User: How does this minibinder sit on its target, a bacterial phosphoesterase?

Starting design: MSEEEAEEEEERKSKTIIRLVEALIEGEELESAEKILRVIIKRAKKRPNEKLARLKLRVVRRLLREVRRRIRSR

Target: MRIAVISDTHDRLPGHVSAAIADADEIWHLGDVCMPSILDTLQVLGPKLRVVRGNCDECAAWPLTLDFELAGHRFHLEHIPSRVAPKGSDFFLHGHTHVPRDETIHGVRFLNPGCITRPNRGAPASYAWLRLKEKLAVEWELVRV

The two are predicted to dock like this:
Amino acid sequence: MRIAVISDTHDRLPGHVSAAIADADEIWHLGDVCMPSILDTLQVLGPKLRVVRGNCDECAAWPLTLDFELAGHRFHLEHIPSRVAPKGSDFFLHGHTHVPRDETIHGVRFLNPGCITRPNRGAPASYAWLRLKEKLAVEWELVRV
Amino acid sequence: MSEEEAEEEEERKSKTIIRLVEALIEGEELESAEKILRVIIKRAKKRPNEKLARLKLRVVRRLLREVRRRIRSR
């Protein structure tokens, strides 16, 4: 299972990114969609879409958090990271900082795909692939835009 | 969801696909447009008997022919 993870699109979603992620199994947008037309684009590509609301998002239909189990792992999605993950989480996926992140704190892996359009602190513009296989380690691959 | 609501949703999705592809063509992102259209066709073939999937497939195939024609004429 291959999941495309994007965040903080703000201004636009480049066409080559849309094309690259179109054959994913799922697409996760971790917030700050900002322009609703970006979500319209993601919804028609075909992959299952999960979205959490970020700072600039005004759409009440988008949840602030998502919690679910997939391939035997417990995922928490939330735009602004907290210092403590919800009890029982294996992964905390977030955006907000515009900087890629992959670190484990107290048994929880914190992941940020970075920002496609406006990276911070000299980080590259990026998104990520999350690969899930039953009984295997979760793979995280950063892709420079 | 009623049948009328489902039809309206699929019509909106079809219009969104058209707008996406036309924007990519205008921006000279023809290879991206082609890949997106191919992926949409591949997914639609997994559901061959749905009325709305067949209608959308006609539009998408027409757009794919146009994109390929433009790629060849560059």

Model: It rests on two helices. In the first, Lys13, Thr16, Ile17 and Leu20 cover target Asp40, Thr41 and Val44. In the second, Lys35, Ile36, Val39 and Arg43 meet the target around Ala19, Ala22 and Leu45 to Pro47. Every structure and outcome here is a computed prediction, not a lab result. Each mutant is compared with the template, the best design so far.

User: Binder Ile36 packs against target Ser18, Ala19 and Leu45. How does binding shift, if at all, with isoleucine 36 to glutamate?

Model: Predicted binding shifts sharply downward, and no reliable pose emerges. Burying a charge in this largely nonpolar patch is probably costly.

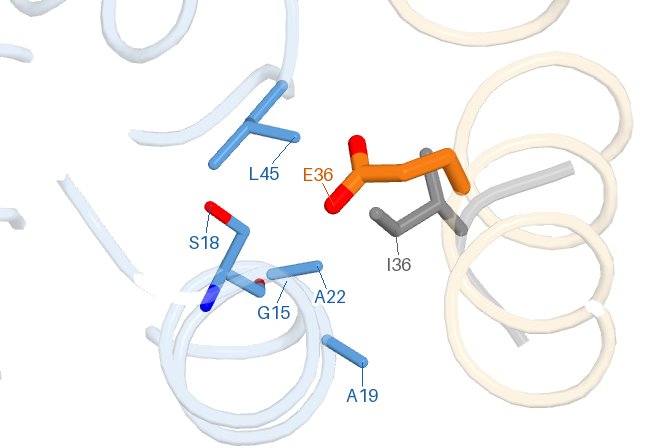
Isoleucine 36 (gray) to glutamate (orange), overlaid on the template's pose, with target Ser18, Ala19 and Leu45 in blue. The close-ups each come from a single predicted structure, whose polar contacts are dashed; the text counts only contacts that most of the models share.

User: Binder Glu29 grazes target Gly15 and His16. Binder Arg43 hydrogen-bonds to the backbone of target Ala22 and Ala24 and lies against Gly46 and Pro47. Does glutamate 29 to methionine, with arginine 43 to phenylalanine, weaken or strengthen the grip?

Model: It weakens the modelled grip. Both new side chains pack against the target, but phenylalanine cannot make arginine's hydrogen bonds. That may explain the loss, though neither substitution is tested alone.

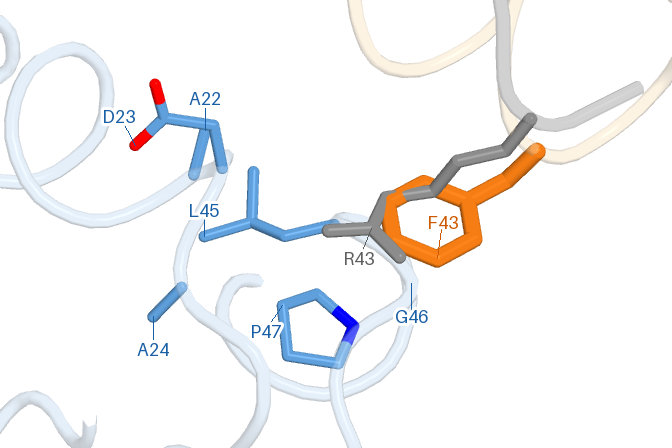
Arginine 43 to phenylalanine, beside target Ala22, Ala24, Gly46 and Pro47.

User: At that same backbone-bonding position, is binding better after arginine 43 to threonine, or not?

Model: No, it's predicted to be worse. Threonine keeps no stable contact, probably being too short to reach either target loop.

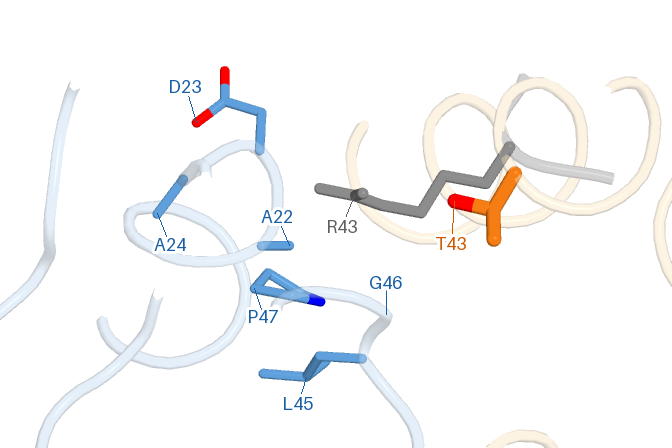
Arginine 43 to threonine, with target Ala22, Ala24, Gly46 and Pro47.

User: Binder Lys13 leans on target Val44. How does binding shift with lysine 13 to arginine plus arginine 43 to tryptophan?

Model: It hardly shifts in the prediction, so the template stays. Binder Arg13 still meets target Val44, and binder Trp43 covers target Gly46 and Pro47 without the backbone bonds. Its broad ring may compensate, as may Arg13 or a new hydrogen bond from binder Glu29 to target His16's backbone.

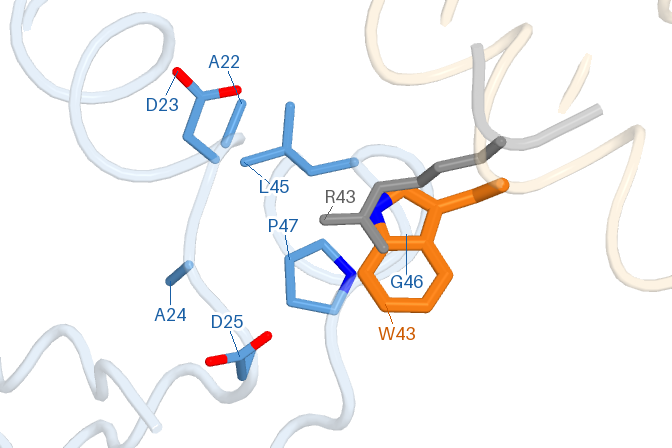
Arginine 43 to tryptophan, near target Ala22, Gly46 and Pro47.

User: Binder Ser32 brushes target Gly15, His16 and Ala19. Does serine 32 to leucine, with lysine 13 to isoleucine, loosen or tighten the grip?

Model: It loosens the predicted grip. Binder Leu32 settles against target His16, but binder Ile13 only skims target Val44. A branched side chain may reach poorly from there, though either substitution could be responsible.

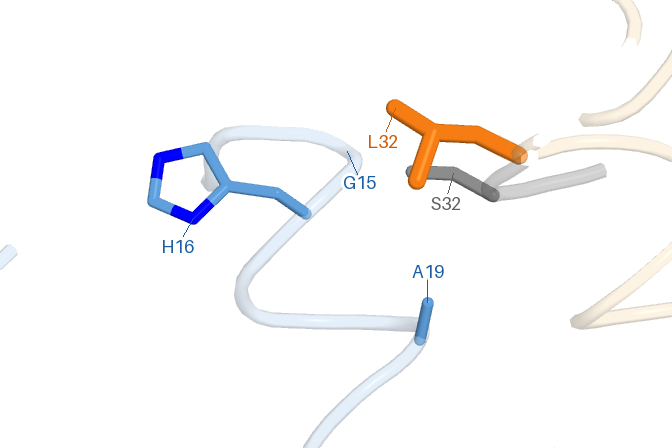
Serine 32 to leucine, with target Gly15, His16 and Ala19.

User: Binder Lys35 touches target Ala19 and hydrogen-bonds to its backbone. Is binding better after lysine 35 to arginine plus arginine 43 to proline?

Model: No, it's predicted to be far worse, with no dependable placement on the target. Proline likely disturbs the second helix besides removing arginine's bonds, but its effect isn't isolated.

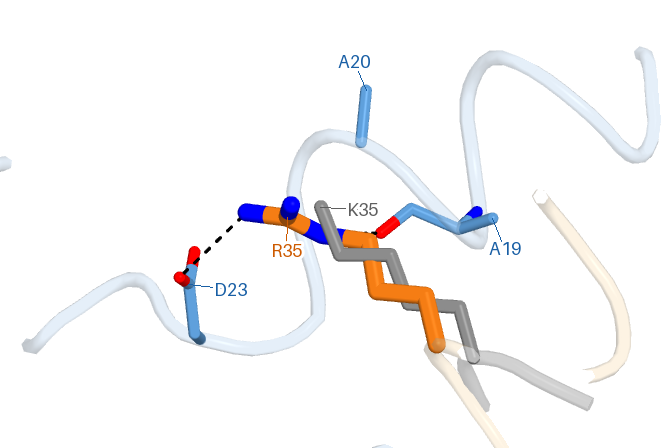
Lysine 35 to arginine, with target Ala19, Ala20 and Asp23.

User: Back at the patch of target Ser18, Ala19 and Leu45, which way does binding move with isoleucine 36 to tyrosine?

Model: Steeply downward in the prediction, and the binder finds no convincing pose. The ring is probably too bulky for the space isoleucine fills.

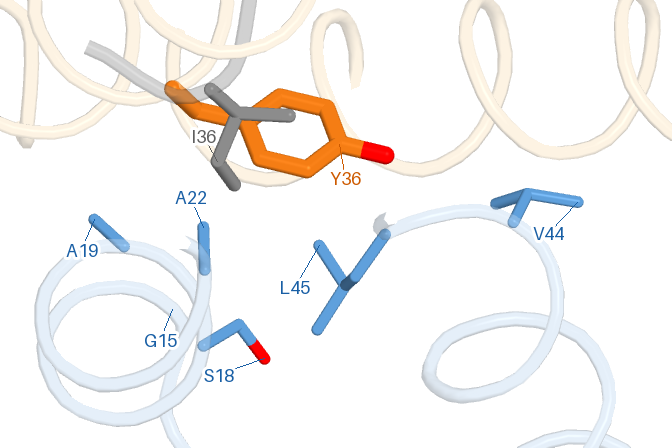
Isoleucine 36 to tyrosine, among target Ser18, Ala19 and Leu45.

User: Does lysine 35 to histidine, at the contact with target Ala19, weaken or strengthen the grip?

Model: Neither, the computed grip is essentially unchanged, and lysine stays. Histidine preserves the packing and backbone bond, which may be what matters here. An added hydrogen bond to target Asp23 brings no evident benefit.

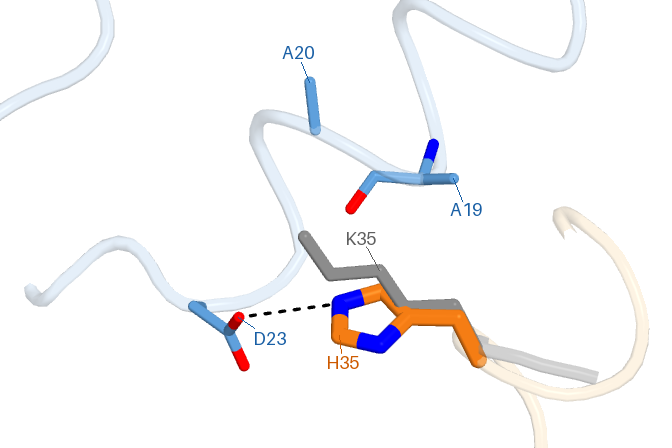
Lysine 35 to histidine, beside target Ala19 and Asp23.

User: Binder Leu24 just reaches target Gly15. Is binding better after leucine 24 to histidine?

Model: No, modelled binding is worse. Histidine packs against that glycine, and binder Arg43 gains a hydrogen bond to target Leu45's backbone, so the contacts don't explain the decline.

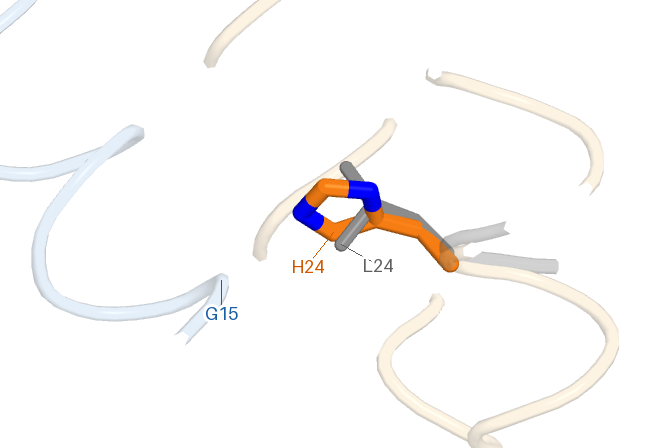
Leucine 24 to histidine, next to target Gly15.

User: How does binding shift, if at all, with lysine 13 to methionine, at the contact with target Val44?

Model: Predicted binding shifts upward, and this mutant becomes the template. Methionine rests on the same valine. It offers a long, flexible chain without lysine's charge, which plausibly suits that nonpolar partner.

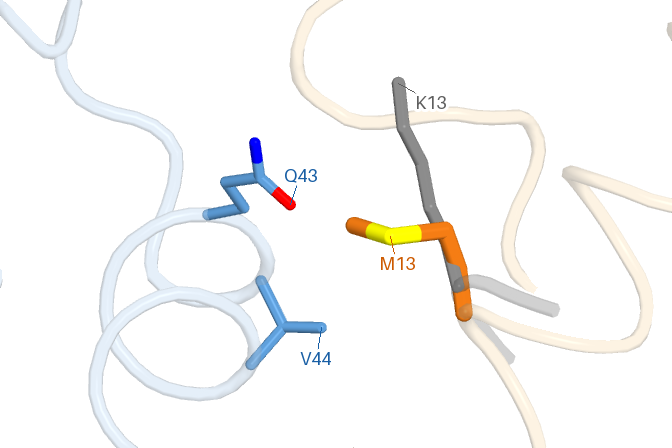
Lysine 13 to methionine, beside target Gln43 and Val44.

User: Binder Ser14 has no lasting target contact, while Val39 sits against target Ala22 and Asp23. What do serine 14 to asparagine and valine 39 to asparagine do to the grip?

Model: The expected grip is about the same, so neither is kept. Binder Asn14 stays out of contact, Asn39 only grazes valine's partners, and Glu29 loses a hydrogen bond the template makes to target Gly15's backbone. Close packing at position 39 seems dispensable.

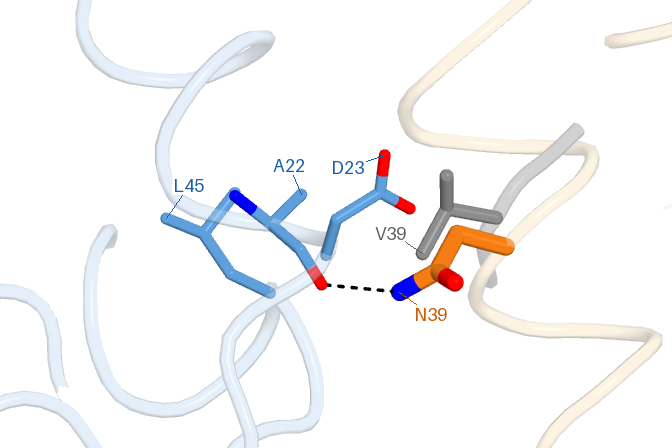
Valine 39 to asparagine, near target Ala22 and Asp23.

User: Binder Glu8 doesn't steadily touch the target, and Thr16 meets target Asp40 and Val44. Is binding better after glutamate 8 to arginine plus threonine 16 to isoleucine?

Model: Better, yes, as predicted, and both join the template. Binder Ile16 keeps the same partners, Arg8 makes no stable contact, and Arg12 gains a hydrogen bond to target Gln43. Isoleucine may cover the valine better, and the charge reversal may suit this acidic region of the target, but their contributions can't be separated.

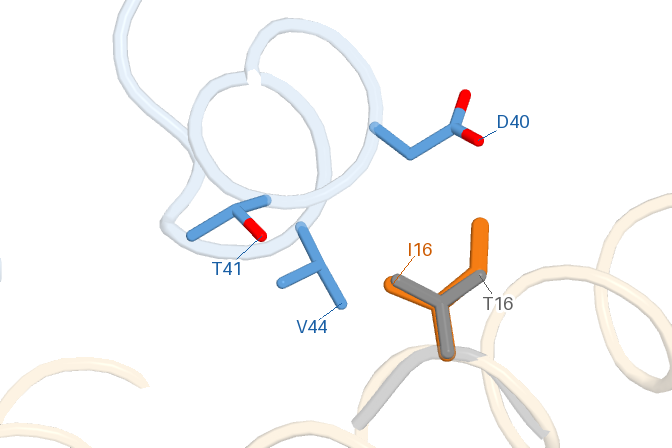
Threonine 16 to isoleucine, with target Asp40, Thr41 and Val44.

User: Binder Glu9 skims target Gln43, and Ile36 still occupies its patch. How does binding shift with glutamate 9 to isoleucine plus isoleucine 36 to alanine?

Model: Computed binding drops a long way. Binder Ile9 holds no contact, and Ala36 reaches only target Ala19. The pose moves: binder Leu20 trades target Thr41 for Gly15, binder Met13 leaves target Val44, and the bond to target Gln43 disappears. Alanine is probably too small to anchor the helix, although the other substitution may contribute.

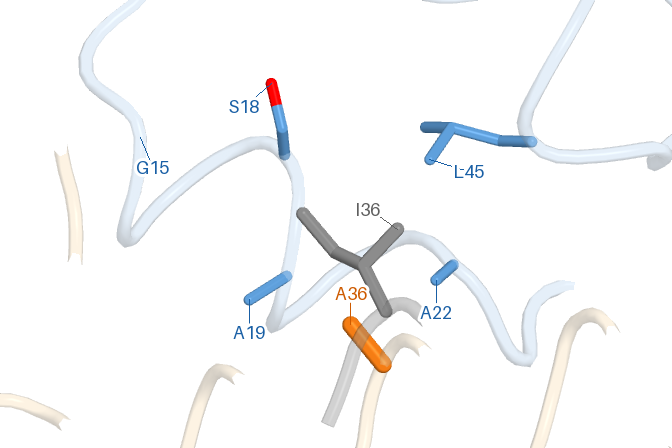
Isoleucine 36 to alanine, among target Ser18, Ala19 and Leu45.

User: Binder Leu20 rests on target Thr41. Does leucine 20 to valine, with arginine 43 to tryptophan, weaken or strengthen the grip?

Model: It greatly weakens the predicted grip. Valine still meets the threonine, tryptophan lies against target Asp25, Gly46 and Pro47, and binder Lys42 gains a salt bridge to target Asp23. Tryptophan is tolerated in the earlier pairing, so shortening Leu20 is a suspect, but the lost backbone bonds may matter more in this setting.

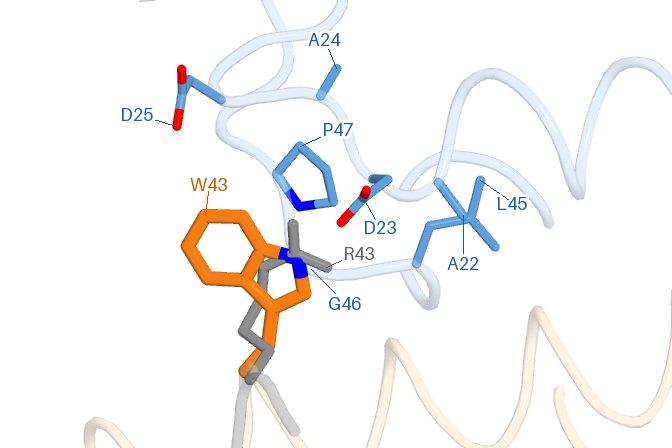
Arginine 43 to tryptophan, beside target Asp25, Gly46 and Pro47.

User: Is binding better after valine 39 to isoleucine, over target Ala22 and Asp23?

Model: Not better; it's about unchanged in the model, and valine stays. Isoleucine touches the same residues, so its extra carbon apparently adds little.

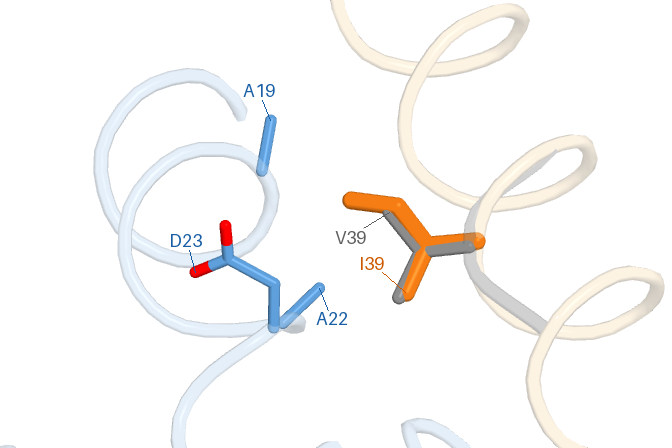
Valine 39 to isoleucine, with target Ala19, Ala22 and Asp23.

User: Binder Ala23 has no consistent target contact. Does binding shift with alanine 23 to serine?

Model: Predicted binding doesn't appreciably shift, and the template stands. Serine also stays clear of the target, which is probably why.

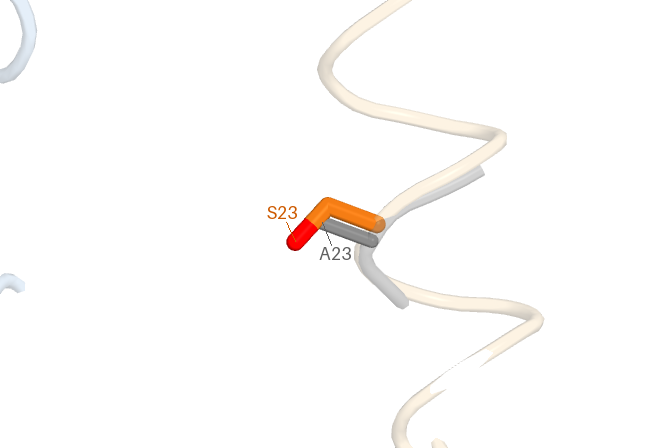
Alanine 23 to serine, with no target residue near enough to draw.

User: Which design is best overall?

Model: The one carrying glutamate 8 to arginine, lysine 13 to methionine and threonine 16 to isoleucine. It is predicted to bind far better than the start, with a confidently modelled interface.

Final design: MSEEEAEREEERMSKIIIRLVEALIEGEELESAEKILRVIIKRAKKRPNEKLARLKLRVVRRLLREVRRRIRSR

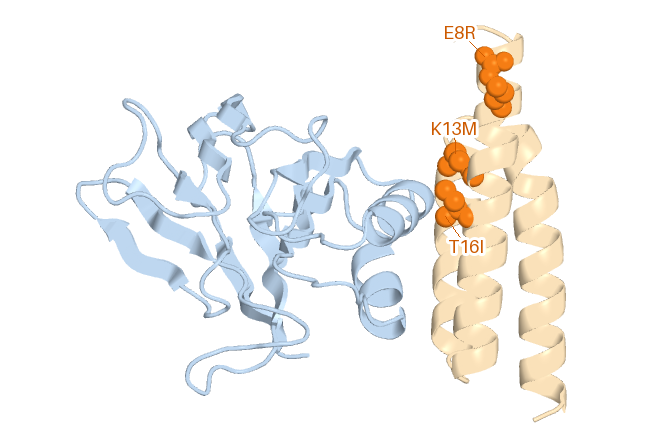
The final complex, with the target pale blue, the binder pale orange and the substituted side chains as orange spheres.

User: What does this target want from a binder?

Model: The predictions favor nonpolar cover for target Val44, supplied by binder Met13, Ile16 and Ile17, with binder Leu20 on target Thr41. At binder position 36, they favor a medium-sized hydrophobic side chain like isoleucine against target Ser18, Ala19 and Leu45.

Polar contacts border this core. Binder Arg12 forms a salt bridge with target Asp40 and a hydrogen bond with Gln43. Binder Glu29, Lys35 and Arg43 bond to the target's backbone at His16, Ala19, and Ala22 and Ala24, respectively. Histidine also serves at binder position 35, and position 39 is tolerant.

The predictions argue against charged, bulky or tiny residues at binder position 36 and a short side chain at 43. Paired substitutions also cast doubt on proline or phenylalanine at 43 and a smaller residue at 20. Extra contacts around the rim don't reliably improve predicted binding.